Walking a nanobody across a charged patch on a VanZ family protein

The surface covered by this nanobody belongs to a VanZ family protein from an Omnitrophica bacterium. It is built from helices and from loops that include the very start of the chain, and it has a mixed character. Arginines and lysines make much of it positively charged, while leucine, isoleucine, phenylalanine, methionine and proline side chains offer greasy footholds between the charges. A binder here has to satisfy both.

Every effect on binding described below comes from computational structure prediction, as do the structures themselves; none was measured in a laboratory. Residues are numbered straight along each chain, not by an antibody scheme.

Target sequence: MPDKSGYIRFLKFWLPVYLYAGLIFIYSAQSSVAFVPEILYGDKLLHFVEYAILGYLIARAAKNSSSLQLRAHFRIFAVSLASLYGLSDEFHQYFVPGREVEILDALADAAGAVFGQMFLRA

Starting nanobody: QVQLQESGGGLVQAGGSLRLSCKASGITLSEYSNTWYRQAPGKERELVALISTLGDSDTVDSVKGRFTISRDNVQNTVYLEMNNLKPEDTAVYYCNAKDLATGEEYWGQGTQVTVSS

Modelled complex:
Amino acid sequence: MPDKSGYIRFLKFWLPVYLYAGLIFIYSAQSSVAFVPEILYGDKLLHFVEYAILGYLIARAAKNSSSLQLRAHFRIFAVSLASLYGLSDEFHQYFVPGREVEILDALADAAGAVFGQMFLRA
Amino acid sequence: QVQLQESGGGLVQAGGSLRLSCKASGITLSEYSNTWYRQAPGKERELVALISTLGDSDTVDSVKGRFTISRDNVQNTVYLEMNNLKPEDTAVYYCNAKDLATGEEYWGQGTQVTVSS
């Protein structure tokens, strides 16, 4: 019988990751962006912030995992997974009318993930 | 009041052995995921070994085959048996108990291990 700590751990640590990744995907799938700052490179800033949050959430979940490997390597896991998600999101934008695939978005995503995971102590 | 107390550190020559102990009071260690961490000077603290609430143990690759974690539930103590020690094992070793469901976490004060070449 699964103990109650398994589903509580999922709800606290992994559910926020899945929900937030879903919000990124939904926002990315729109043909027009609902909010873009009026400053130069505003969409790069949005990518950075989005992936800083995602990187933080993945790192937090990995750090509290029952897996030795995830706990031991939580920073690399978070940056790698968030960056791969960002690349997959850029690939998806190829199929969205009015959106273009941009390498600078992928770089901003990766930089964001690196920054976000830094808020967790080992 | 919860307290984790590490002991058993010291100076040892390369190839030697040490056994670290972590005695707990105020909690029952078998209800937590128990880990040993180490922190070398100028480096971030790193996980070394884990023993689960079910008694399953594992170690990171860099110490596999040399270090063994175990728990004595009667003594409420977790151990780290360190064999074939190398200078790169020099660090302060910390005992940790974490409730994986809630993230509640307790740390010991640390014990110094120094391995001379």

In the starting model, the binder's framework residue Glu44 forms a salt bridge with the target's Arg75. The binder's Leu47, Leu50, Asp58 and Val60 all rest against the target's Leu68. Ser33 in CDR1 hydrogen-bonds to the target's Arg71, and Lys98, at the start of CDR3, does the same with the target's Asn64. Further along CDR3, Leu100 lies against the target's Arg9 and Ser66, Ala101 sits by its Ser5 and Ile8, and the backbone of Thr102 hydrogen-bonds to its Lys12. This design is the first incumbent.

The first mutant carries one substitution, L100H, in CDR3. Predicted engagement of the target by the L100H mutant wanes sharply, so the incumbent stays. Leu100 had been lying against the target's Arg9 and Ser66; with His100 the model finds no placement it can trust, so there are no new contacts to compare. A plausible reason is that histidine is more polar than leucine and gives up greasy contact.

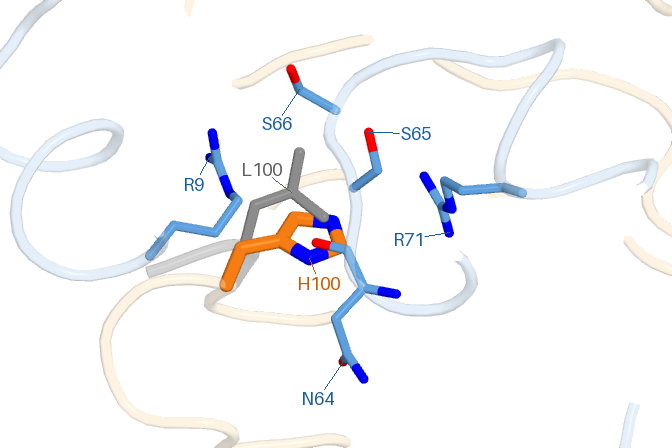
The L100H substitution with the target's Arg9, Asn64, Ser65, Ser66 and Arg71, showing the old side chain in gray, the new one in orange and the target's residues in blue. The close-ups each come from a single predicted structure, whose polar contacts are dashed; only those that persist from model to model count as bonds in the text.

The next mutant combines L50V in CDR2 with G103E in CDR3. For L50V + G103E against the incumbent, the predicted binding advantage goes to the mutant, and both substitutions are carried forward. Val50 still rests on the target's Leu68, as Leu50 did. Gly103 only grazed the target's Phe13 and Asn64, whereas Glu103 lies against both, hydrogen-bonds to Asn64 and forms a salt bridge with Lys12. The new opposite-charge pair probably helps, though the two substitutions were not tested apart.

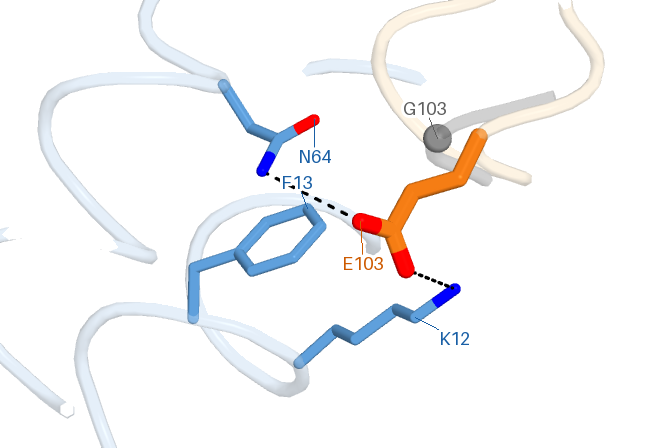
The G103E substitution beside the target's Lys12, Phe13 and Asn64.

T53S in CDR2 and E103L in CDR3 come together in the following mutant. Binding affinity following T53S + E103L is predicted to be lower, and the incumbent is kept. Residue 53 has no lasting contact with the target before or after. Leu103 keeps only the contact with the target's Phe13, losing the salt bridge to Lys12 and everything Glu103 made with Asn64. Leucine has no charge to offer a lysine, which probably contributes, although the pair cannot be split.

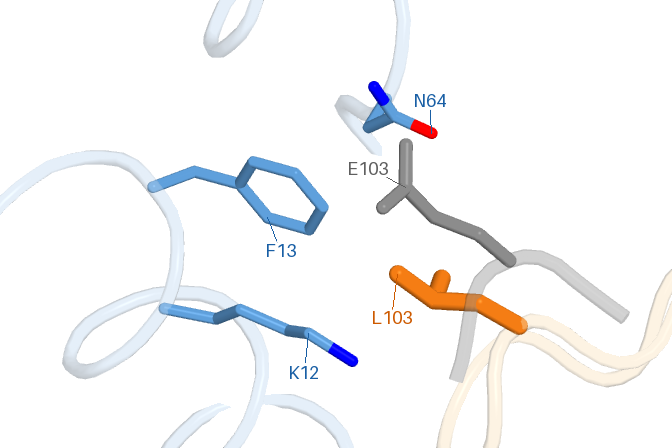
The E103L substitution beside the target's Lys12, Phe13 and Asn64.

Two CDR2 positions change in the next mutant, V50W + D58L. Its engagement of the target is predicted to wane by a large margin, leaving the incumbent in place. Val50 and Asp58 both rested against the target's Leu68; the mutant has no reliable modelled pose, so what replaces those contacts is unknown. Tryptophan is far bulkier than valine and may not fit, but D58L could equally be to blame.

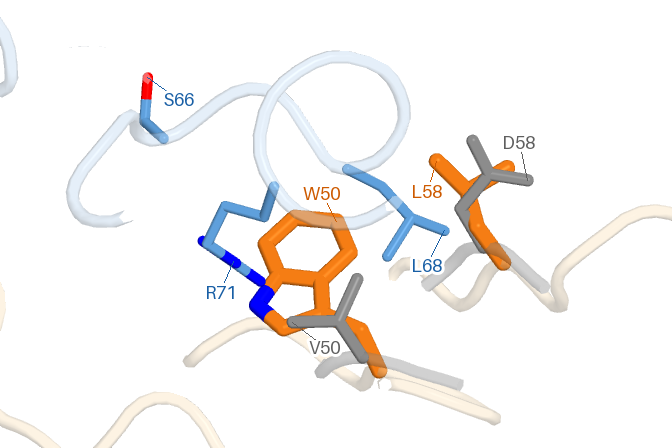
The V50W and D58L substitutions near the target's Ser66, Leu68 and Arg71.

L54M in CDR2 is paired with A101E in CDR3. Comparing L54M + A101E with the incumbent, the model gives the binding advantage to the incumbent, which stays. Leu54 merely grazed the target's Pro2, and Met54 has no steady contact. Ala101 sat against the target's Ile8; Glu101 moves to Ser5, while the backbone hydrogen bond to Lys12 survives. A charged side chain is a poor match for isoleucine, a likely part of the loss, though the two changes arrive together.

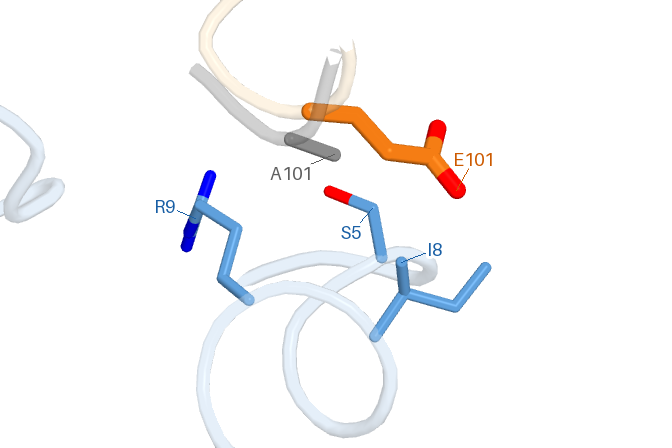
The A101E substitution beside the target's Ser5, Ile8 and Arg9.

The next mutant joins V50L in CDR2 to L100F in CDR3. Binding affinity following V50L + L100F is predicted to come out lower, and neither substitution is kept. Leu50 rests on the target's Leu68 just as Val50 did. Phe100 keeps the target's Asn64 and trades Ser66 for Arg9. Elsewhere, the binder's Ser33 loses its hydrogen bond to Arg71, and Glu103 loses its contact with Phe13 and its hydrogen bond to Asn64. Those losses may outweigh the trade, but the contacts do not show which substitution causes them.

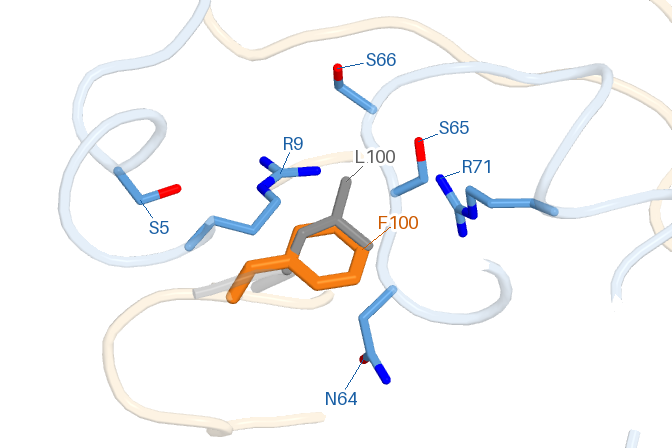
The L100F substitution among the target's Ser5, Arg9, Asn64, Ser65, Ser66 and Arg71.

T35I in CDR1 and L100R in CDR3 make up the next mutant. The T35I + L100R mutant's predicted engagement of the target wanes sharply, and the incumbent holds. Thr35 hydrogen-bonded to the target's Arg71, which Ile35 does not. Arg100 does gain hydrogen bonds to the backbone of the target's Asn64 and Ser65, but it lies close to Arg9 and Arg71. Like charges repel, which probably counts against it; the loss at position 35 may count too.

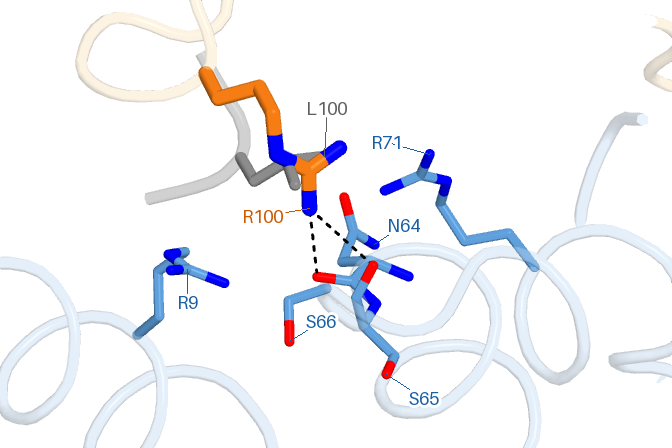
The L100R substitution among the target's Arg9, Asn64, Ser65, Ser66 and Arg71.

Another CDR2 pair follows, D56Y + T59A. For D56Y + T59A against the incumbent, the advantage in predicted binding is the mutant's, and both substitutions are carried forward. Asp56 had no steady contact with the target, whereas Tyr56 rests against its Pro2. Residue 59 grazes the target's Leu68 either way. The new contact between an aromatic ring and a proline is the likelier source of the gain, but the two were never separated.

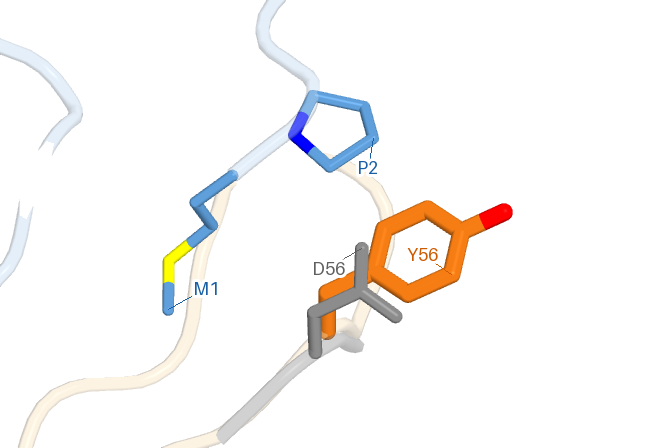
The D56Y substitution beside the target's Met1 and Pro2.

L100F now appears alone, in a background that has Val50, Tyr56 and Ala59. Binding affinity following L100F is predicted to be higher, and Phe100 joins the incumbent. Leu100 touched the target's Arg9, Asn64 and Ser66; Phe100 keeps the first two and exchanges Ser66 for Arg71. The binder's Thr53 also gains contact with the target's Lys4, including a hydrogen bond to its backbone. Some contacts disappear: Ser33's hydrogen bond to Arg71, Val50's contact with Leu68 and Glu103's hydrogen bond to Asn64. A larger, aromatic side chain probably suits the flanks of the two arginines. The earlier mutant with L100F also carried V50L and had a different background, so the two results do not conflict.

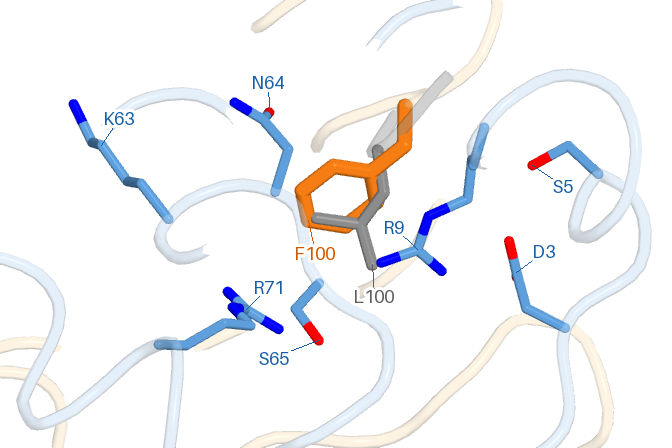
The L100F substitution among the target's Asp3, Ser5, Arg9, Lys63, Asn64, Ser65 and Arg71.

L54I in CDR2 and F100Y in CDR3 are tried together. Engagement of the target by the L54I + F100Y mutant is predicted to wane, so Leu54 and Phe100 remain. Leu54 now rests against the target's Pro2 and Asp3, and Ile54 keeps only Pro2. Tyr100 still lies against Arg9 and Asn64, but swaps its packing on Arg71 for a hydrogen bond. That extra bond evidently does not rescue the pair in the model, and the contacts do not show which change costs more.

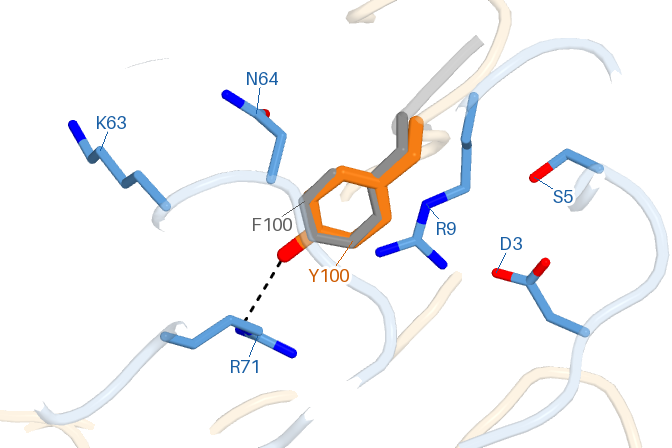
The F100Y substitution among the target's Asp3, Ser5, Arg9, Lys63, Asn64 and Arg71.

Next come two CDR2 substitutions, S52R + L54M. With S52R + L54M set against the incumbent, the predicted binding advantage is the incumbent's, and it is large. Ser52 lay against the target's Met1, its side chain hydrogen-bonding to the backbone of Pro2, while Leu54 covered Pro2 and Asp3. The mutant yields no dependable pose. Arginine is much larger than serine and may not fit the same space, though L54M shares the suspicion.

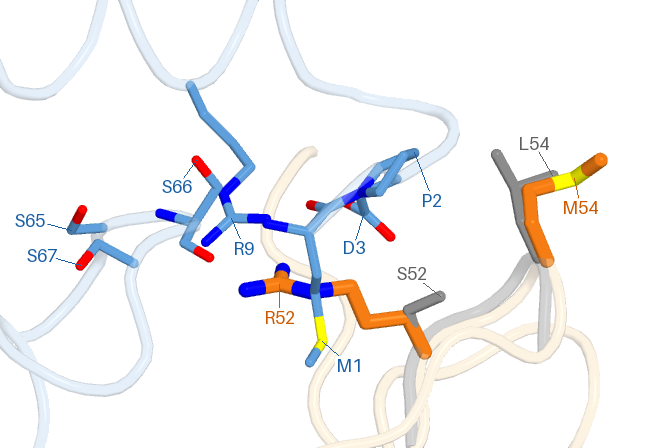
The S52R and L54M substitutions, laid onto the earlier design's pose, near the target's Met1, Pro2, Asp3, Arg9, Ser65, Ser66 and Ser67.

A single CDR2 substitution, D58P, is next. Binding affinity following D58P is predicted to be much lower, and Asp58 stays. Pro58 still rests against the target's Leu68, as Asp58 did, but the whole modelled pose shifts. Val50 and Ser52 lose the target's Met1, and Ser52 loses its hydrogen bond to the backbone of Pro2. Proline restricts the backbone, which may be what disturbs the neighboring contacts.

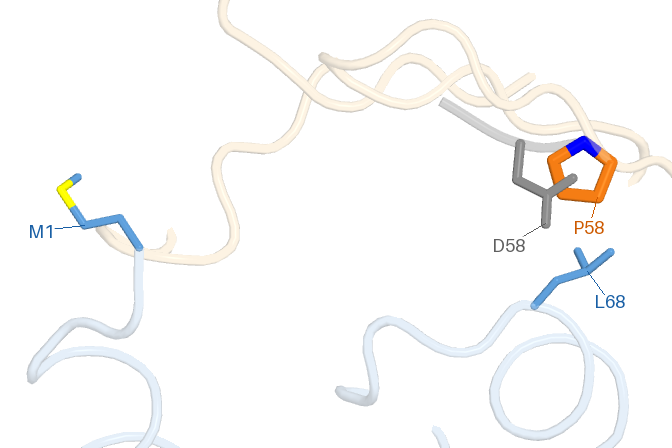
The D58P substitution with the target's Met1 and Leu68.

Y56V revisits a position in CDR2 that has already changed once. Predicted engagement of the target by the Y56V mutant persists essentially unchanged, and the incumbent keeps Tyr56. Tyr56 lies against the target's Pro2; Val56 reaches both Met1 and Pro2. Ser52 loses Met1 and Phe100 loses Arg71, yet the overall prediction holds. Both side chains can offer greasy contact here, which may be why they are interchangeable.

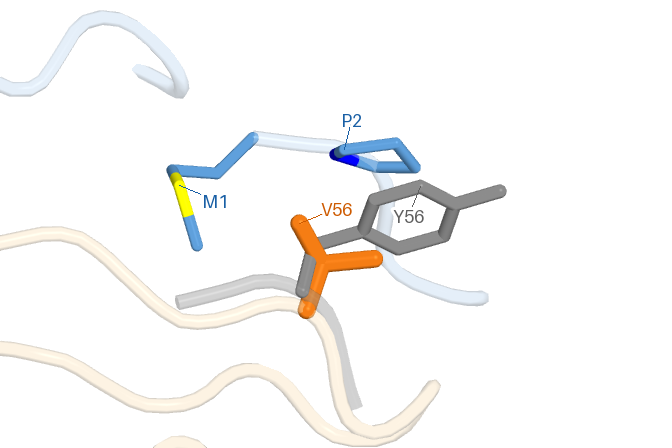
The Y56V substitution beside the target's Met1 and Pro2.

T102I sits in CDR3, between Ala101 and Glu103. Between T102I and the incumbent, the model favors the incumbent for binding, and Thr102 stays. Residue 102 itself just brushes the target's Lys12 in both models, so its own contact explains nothing. Nearby, Phe100 loses Arg71 and Glu103 loses Phe13. The first loss was harmless in Y56V, so it is not a sufficient explanation; a greasy isoleucine beside a lysine may simply be a poorer match than threonine.

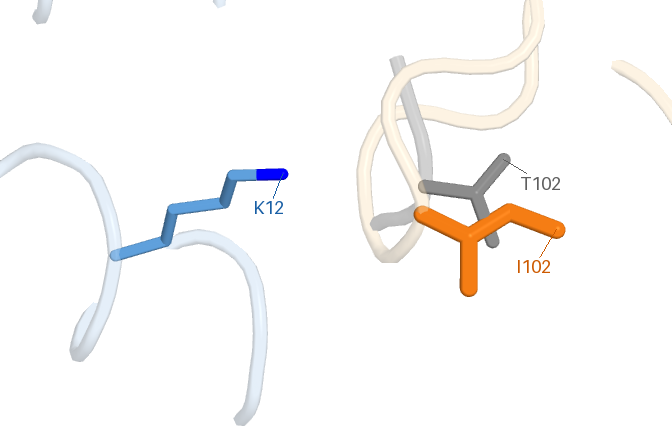
The T102I substitution beside the target's Lys12.

E103W, also in CDR3, is tested alone. Binding affinity following E103W is predicted to be much lower, and Glu103 is retained. Glu103 lay against the target's Lys12 and Phe13 and held a salt bridge with Lys12. With Trp103 the model offers no pose worth reading. Tryptophan is bulky and carries no negative charge for the lysine, and either property could account for the drop.

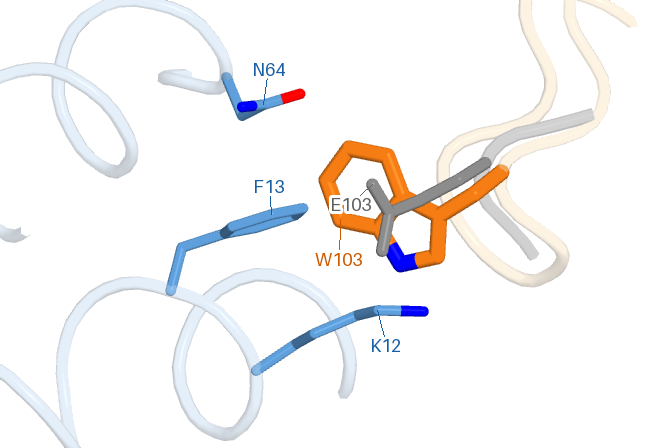
The E103W substitution, laid onto the earlier design's pose, near the target's Lys12, Phe13 and Asn64.

S57E introduces a negative charge in CDR2. Engagement of the target by the S57E mutant is predicted to persist at about the same level, so the incumbent is not replaced. Both Ser57 and Glu57 make only glancing contact with the target's Met1. With so little interface at this position, its chemistry probably has little leverage.

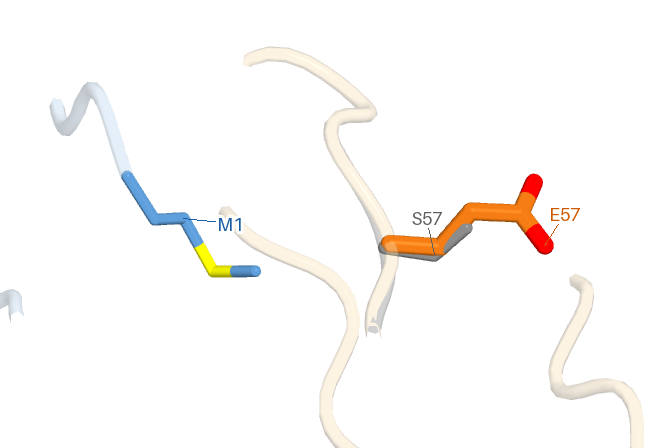
The S57E substitution near the target's Met1.

L54R and D58E, both in CDR2, are combined next. In predicted binding, L54R + D58E against the incumbent is an advantage to the incumbent. Leu54 rested on the target's Pro2 and Asp3, and Arg54 finds no steady partner. Glu58 still lies against Leu68. The Met1 contacts of Val50 and Ser52 vanish, as does Ser52's hydrogen bond to the backbone of Pro2. Swapping a greasy side chain for a charged one probably costs contact at position 54, but D58E may contribute.

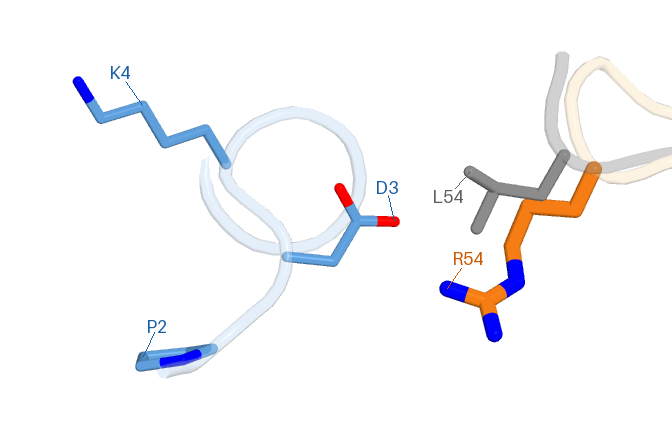
The L54R substitution near the target's Pro2, Asp3 and Lys4.

S30T is a small substitution in CDR1. Binding affinity following S30T is predicted to be about unchanged, and Ser30 stays. Ser30 has no steady contact with the target, and Thr30 only skims Lys4. A residue at the margin, changed to a close relative, plausibly has little to alter.

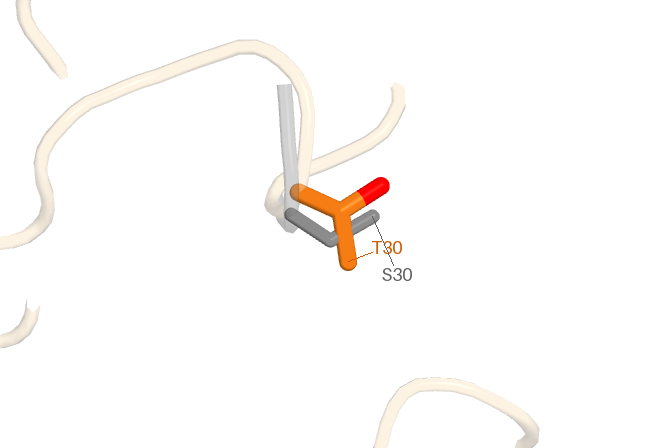
The S30T substitution, with no target residue close enough to be drawn.

The best design overall is therefore the L100F mutant, which carries L50V, G103E, D56Y, T59A and L100F relative to the start. Its binding is predicted to be far better than that of the starting nanobody, and its modelled interface is a confident one.

Best design: QVQLQESGGGLVQAGGSLRLSCKASGITLSEYSNTWYRQAPGKERELVAVISTLGYSDAVDSVKGRFTISRDNVQNTVYLEMNNLKPEDTAVYYCNAKDFATEEEYWGQGTQVTVSS

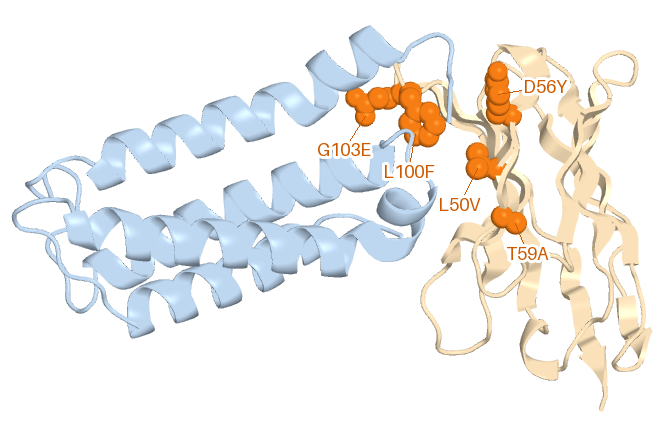
The whole final complex, with the target in pale blue, the binder in pale orange and the side chains that differ from the start shown as orange spheres.

What does this target want from a binder? The predictions favor a negative charge at position 103, facing the target's Lys12: Trp103 fares much worse, and Leu103 fares worse alongside T53S. At position 100 they favor phenylalanine, set against Arg9, Asn64 and Arg71. His100 does badly in the starting design, Arg100 does badly alongside T35I, and Tyr100 falls short alongside L54I. A positive charge there is best avoided. Between these two, small Ala101 by Ile8 and polar Thr102 look worth keeping, though Ala101 was challenged only in a pair.

In CDR2, the predictions favor compact residues and an undisturbed loop. Val50 and Ser52 meet Met1, and Ser52 also holds the backbone of Pro2; large replacements at either position coincide with collapse, always with a second substitution present. Leu54 suits Pro2 and Asp3, and every mutant that replaces it is predicted to be worse, again only in pairs. Asp58 should stay, and proline there is clearly disfavored. Position 56 accepts tyrosine or valine against Pro2, while positions 57 and 30 tolerate the changes tried.

Other contacts are modelled but untested by substitution: Glu44 with Arg75, Leu47 and Val60 on Leu68, and Lys98 with Asn64. They are reasonable to preserve. Overall, the predictions favor acidic side chains where a lysine or arginine can pair with them, greasy or aromatic ones over the leucine, the proline and the flanks of the arginines, and small ones where the loops run close. They disfavor added positive charge beside Arg9 and Arg71, and oversized side chains in tight places.